Q: The target is a DUF1492 domain protein, with this sequence: MNKAKELLKELQNLDMDIQSRIDEINELEAGLLSSPKWIDVKVQGGQARKVDDVYTQLVVMKEAIEQDTKEVINRKLELGRLINKLKNPKSRSILRVTYITKMYVDDICDKMEISRTTFYTWRNMAISELNEVLERMELN

The starting minibinder is: MSELRKEIAEELERVKEEKDRVMERIRRILAESDLDEETKQALLKQVEDHFEAQIRVLEFLLEQ

A: All structures and changes in binding discussed here are computed predictions, not measurements.

Q: Binder H50, in helix 2, touches target I18, I22 and T69 and hydrogen-bonds to T69. Does H50→Y favour binding or disfavour it?

A: It strongly disfavours predicted binding. Tyrosine meets target I65 and hydrogen-bonds to the K62 backbone, while binder R14 loses its salt bridge to target E66. The larger ring may not fit where histidine sits.

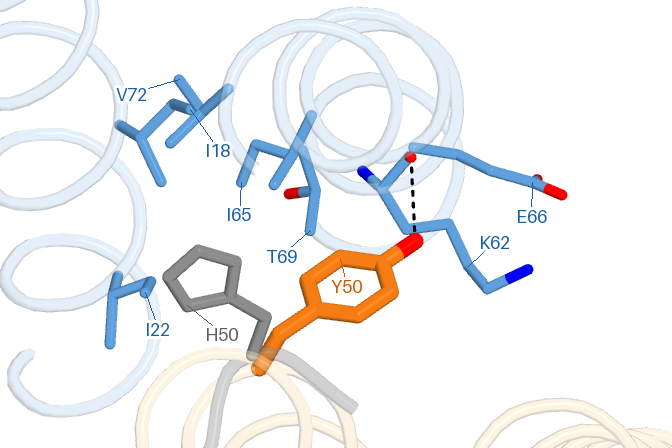
H50→Y, old side chain gray and new orange, with target residues including I22, K62, I65 and T69 in blue. Each close-up shows one of several predicted models, with close polar atoms joined by dashes; a bond that most other predictions lack is treated as absent in the text.

Q: Binder E11, in helix 1, lies against target Y55 and forms a salt bridge with K62. Would E11→R disrupt binding?

A: Yes, severely, in the prediction. Arginine hydrogen-bonds to target Y55 and reaches V59, but puts a positive charge beside K62. Trading attraction for repulsion probably outweighs those gains.

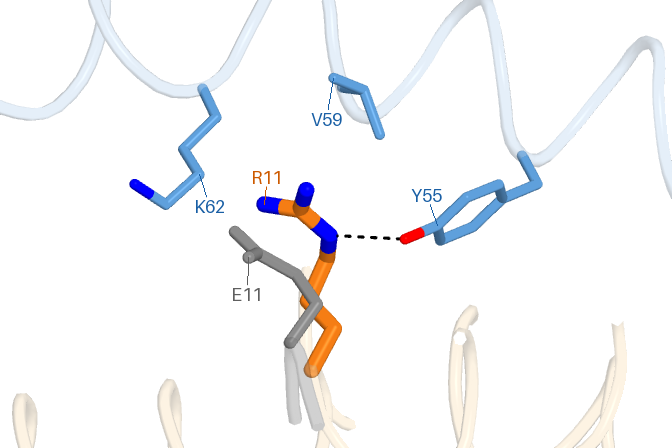
E11→R with target Y55, V59 and K62.

Q: Binder L4, early in helix 1, touches target V51, D52 and Y55. Which binds more tightly, L4→I or the reference, our best design so far?

A: Neither; their predictions look equivalent. Isoleucine keeps target D52 and Y55 but loses V51, so a similar hydrophobic side chain seems sufficient.

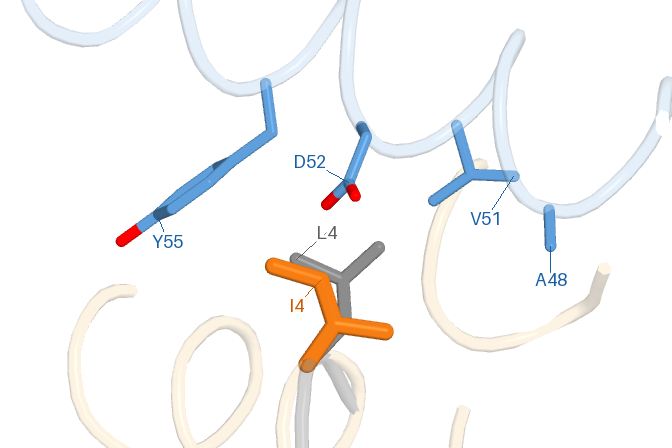
L4→I with target V51, D52 and Y55.

Q: I only have budget for mutations that improve binding. Does H50→A, removing the ring beside target I18, I22 and T69, qualify?

A: It qualifies; predicted binding goes up, and this candidate becomes the reference. Alanine touches only target T69, while binder L43 gains target L77 and binder Q46 hydrogen-bonds to target D15. Less bulk may let helix 2 settle better.

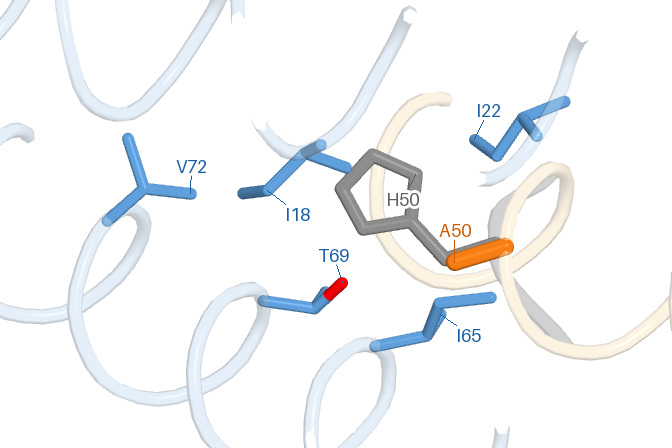
H50→A with target I18, I22 and T69.

Q: Binder L61, late in helix 2, rests on target V51, V54 and Y55. Would L61→A be a step backward?

A: Yes, modelled binding worsens sharply. No reliable bound arrangement emerges, so the new contacts are unknown. Alanine is probably too small to cover this hydrophobic patch.

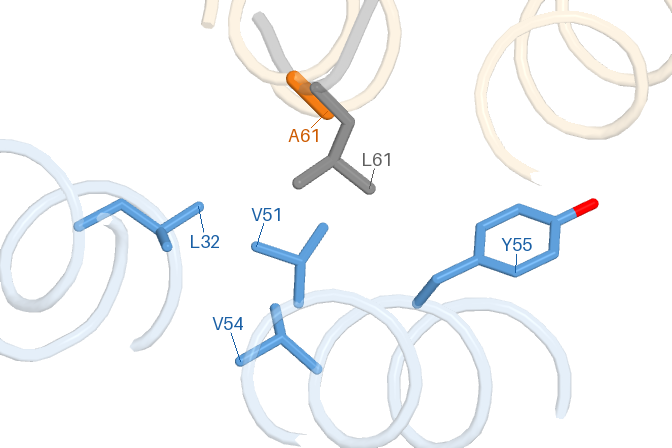
L61→A with target V51, V54 and Y55.

Q: Does L4→Q, replacing the leucine against target V51, D52 and Y55, help binding or hurt it?

A: It is predicted to hurt badly. The binder cannot be placed with confidence, though a polar amide plausibly suits the target's valine and aromatic ring less than leucine or isoleucine does.

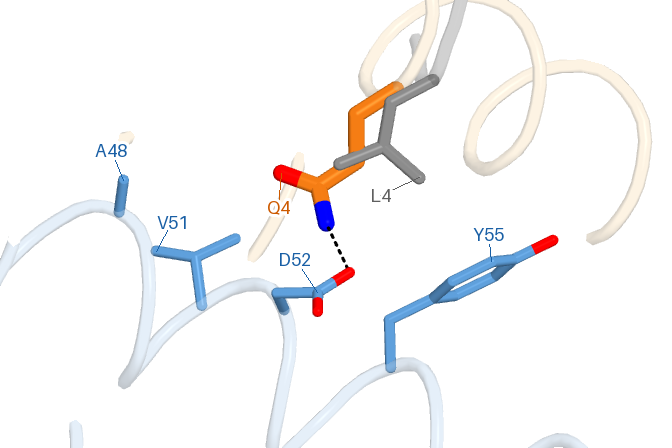
L4→Q with target V51, D52 and Y55.

Q: Binder Q54, in helix 2, touches target K62 and hydrogen-bonds to E66. Would Q54→L disrupt binding?

A: Yes, computed binding weakens. Leucine contacts target I25, K62 and I65 but cannot make the hydrogen bond, and target E66 also loses its salt bridge with binder R14. The added hydrophobic contact apparently fails to compensate.

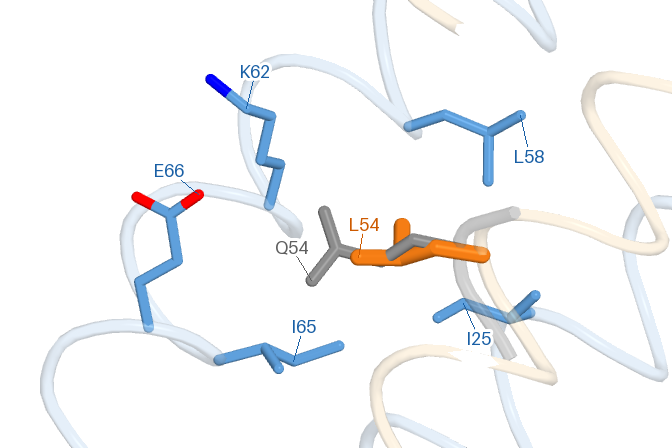
Q54→L with target I25, K62, I65 and E66.

Q: L61→V shortens the side chain on target V51, V54 and Y55. Does this candidate or the reference bind more tightly?

A: The reference, by a wide predicted margin. As with alanine, there is no trustworthy placement. Being hydrophobic seems insufficient without leucine's reach, and valine is also less comfortable in a helix.

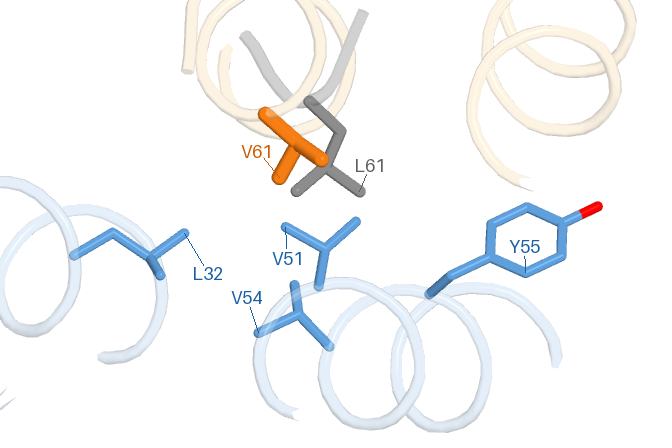
L61→V with target V51, V54 and Y55.

Q: Binder A50 touches target T69. Does A50→F earn a place in my budget?

A: It doesn't; expected binding falls steeply. Phenylalanine meets target I22, I65 and E66, while the salt bridges from binder R14 and E18 to target E66 and K70 disappear. As with tyrosine, a large ring probably displaces the surrounding interface.

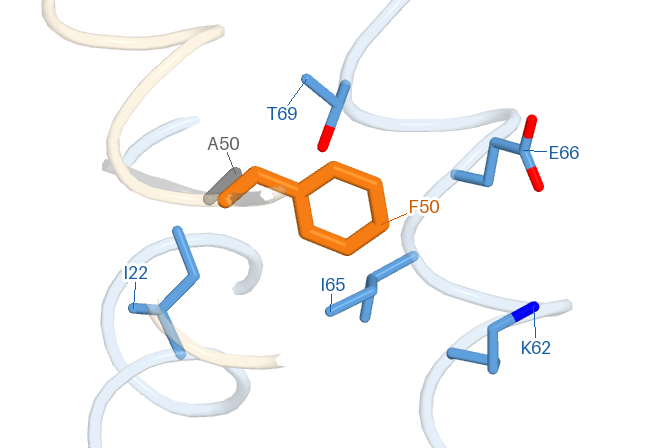
A50→F with target I22, I65, E66 and T69.

Q: Binder V22, in helix 1, only grazes target K70. Would V22→Y set the binder back?

A: No, it is a predicted step forward, and joins H50→A in the reference. Tyrosine lies against target K70, and binder L35 gains target R81. The longer side chain likely spans a gap, laying its ring along the lysine's hydrocarbon stem.

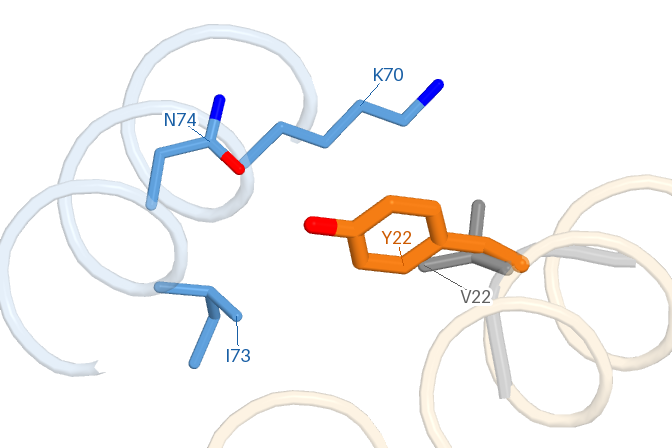
V22→Y with target K70, I73 and N74.

Q: Binder T39, early in helix 2, sits against target I100. Does T39→A favour binding or disfavour it?

A: The prediction turns heavily against it. Alanine scarcely reaches target I100 and T101, and the binder's loop loses contact with target G80 and a backbone hydrogen bond to N84. Threonine may help seat that loop.

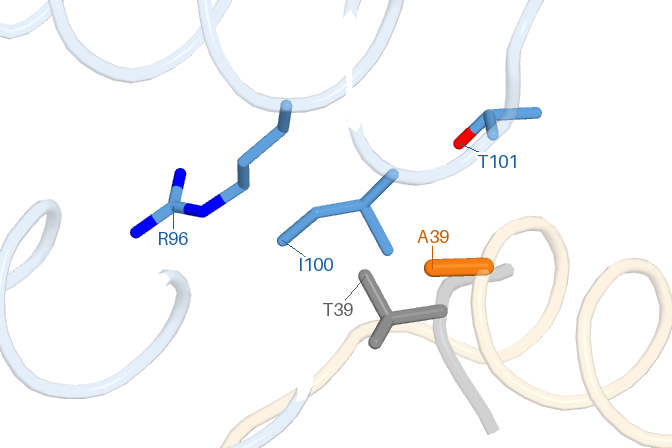
T39→A with target R96, I100 and T101.

Q: In this reference, binder L4 touches target D52 and Y55. Would L4→Q disrupt binding here?

A: Yes, modelled binding again drops greatly. Glutamine hydrogen-bonds to target D52 but leaves Y55, suggesting that the polar contact cannot replace hydrophobic packing.

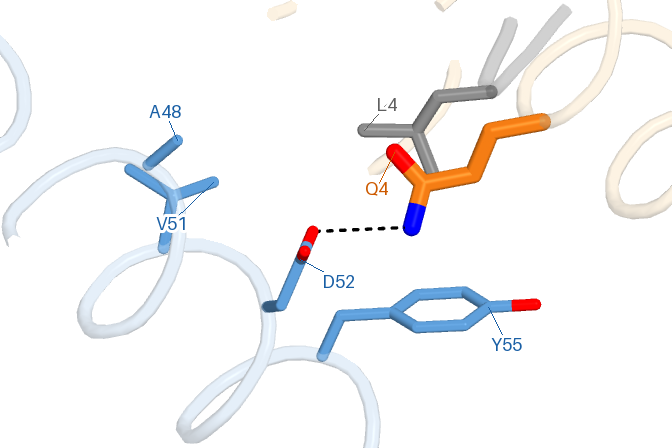
L4→Q with target A48, V51, D52 and Y55.

Q: Binder A42, in helix 2, touches target T101. Which holds the target more tightly, A42→I or the reference?

A: The reference is predicted to. Isoleucine still meets target T101, but binder loop residues L35 and D36 lose packing against target R81 and R96. The extra bulk may nudge the loop away.

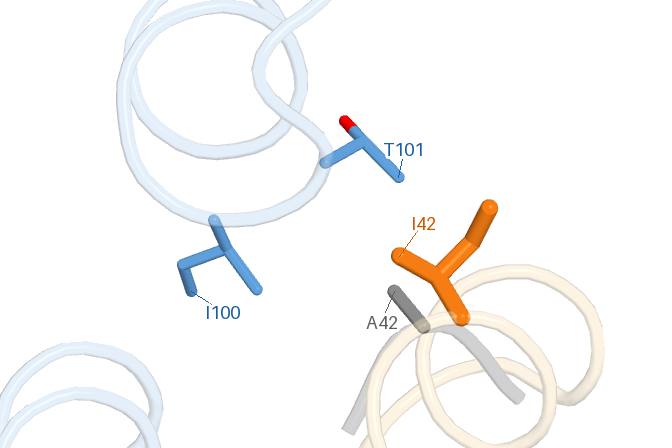
A42→I with target I100 and T101.

Q: Binder I26, in helix 1, rests on target I73. Does I26→S qualify as an improvement?

A: It doesn't; computed binding goes far down. Serine makes no lasting target contact, probably being too short and polar to partner the target's isoleucine.

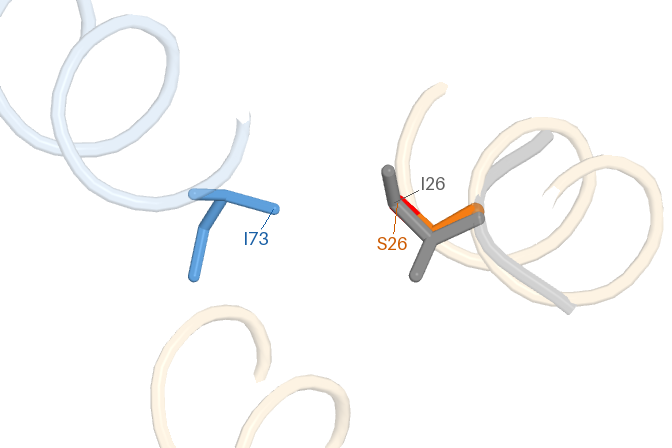
I26→S with target I73.

Q: Binder E7, in helix 1, leans on target Y55. Would E7→K be a step backward?

A: No, the prediction is more like standing still. Lysine keeps the contact with target Y55, although binder L4 loses its own. Charge seems to matter little here.

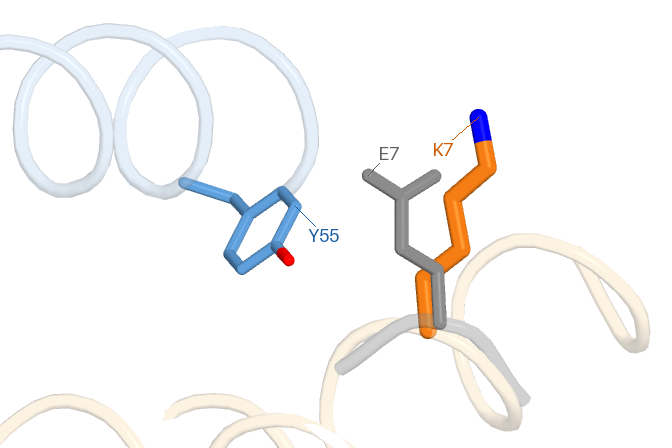
E7→K with target Y55.

Q: Binder F51, in helix 2, lies against target E66. Is F51→Y good or bad for binding?

A: Neither, it seems from the prediction. Tyrosine keeps the same contact, and its hydroxyl finds no evident partner.

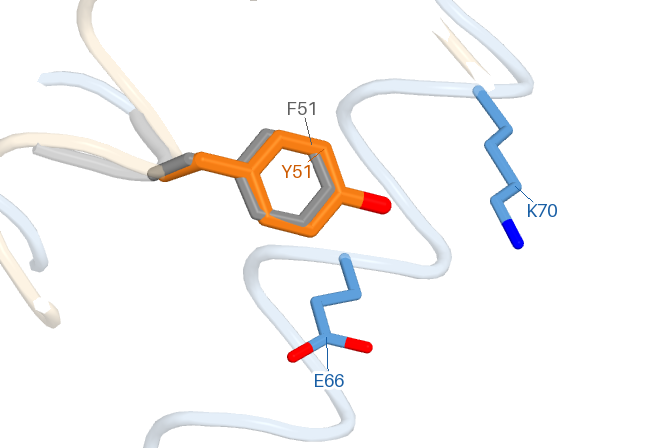
F51→Y with target E66 and K70.

Q: Would T39→L, replacing the threonine beside target I100, disrupt binding?

A: Yes, predicted binding suffers greatly. Leucine still touches target I100, but the binder's loop loses its backbone hydrogen bond to target N84 and its packing against R81 and R96. Since alanine also fails, threonine's particular size and shape may matter.

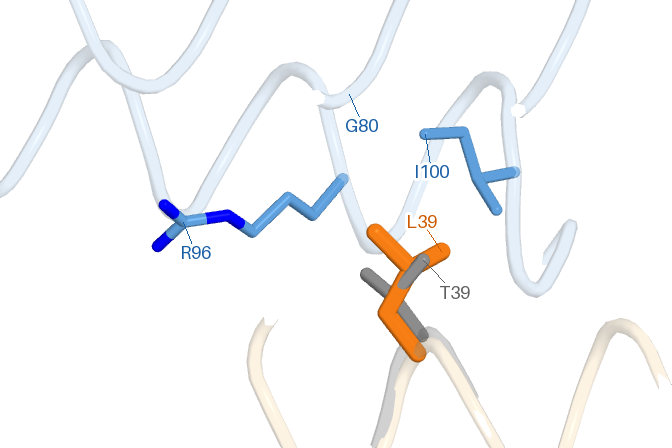
T39→L with target G80, R96 and I100.

Q: E11→Q neutralises the glutamate that touches target Y55, pairs with K62 and sits near E66. Is it worth my budget?

A: No; expected binding goes down. Glutamine keeps target Y55 and hydrogen-bonds to K62, but the salt bridge goes, as do some binder loop contacts. Together with the arginine result, this suggests that the negative charge is useful.

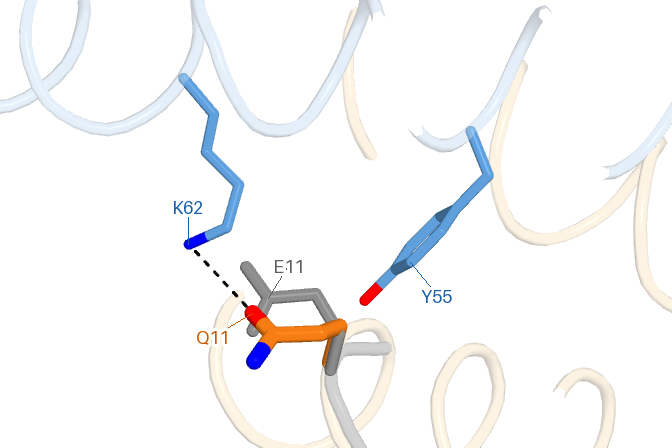
E11→Q with target Y55 and K62.

Q: Which candidate is best overall?

A: H50→A + V22→Y, with a confidently modelled interface and far better predicted binding than the start: MSELRKEIAEELERVKEEKDRYMERIRRILAESDLDEETKQALLKQVEDAFEAQIRVLEFLLEQ

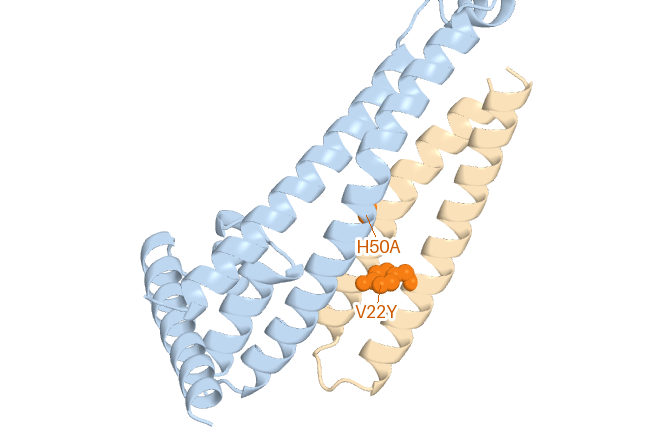
The final complex, target pale blue and binder pale orange, with binder Y22 and A50 as orange spheres.

Q: What does this target want from a binder?

A: The predictions favour hydrophobic side chains with enough reach: binder L61 on target V51, V54 and Y55, leucine or isoleucine at binder position 4 beside target Y55, and binder I26 on target I73. They favour tyrosine at binder position 22, against target K70, but small alanines at 42 and 50, facing target T101 and T69.

Among polar residues, they favour binder E11 paired with target K62, binder Q54 near target K62 and E66, and binder T39 against target I100. Binder positions 7 and 51 tolerate lysine and tyrosine, respectively, without gain.

On the binder, they argue against large rings at 50, extra bulk at 42, shorter side chains at 61, polar replacements at 4 or 26, leucine at 54, alanine or leucine at 39, and removing or reversing the charge at 11.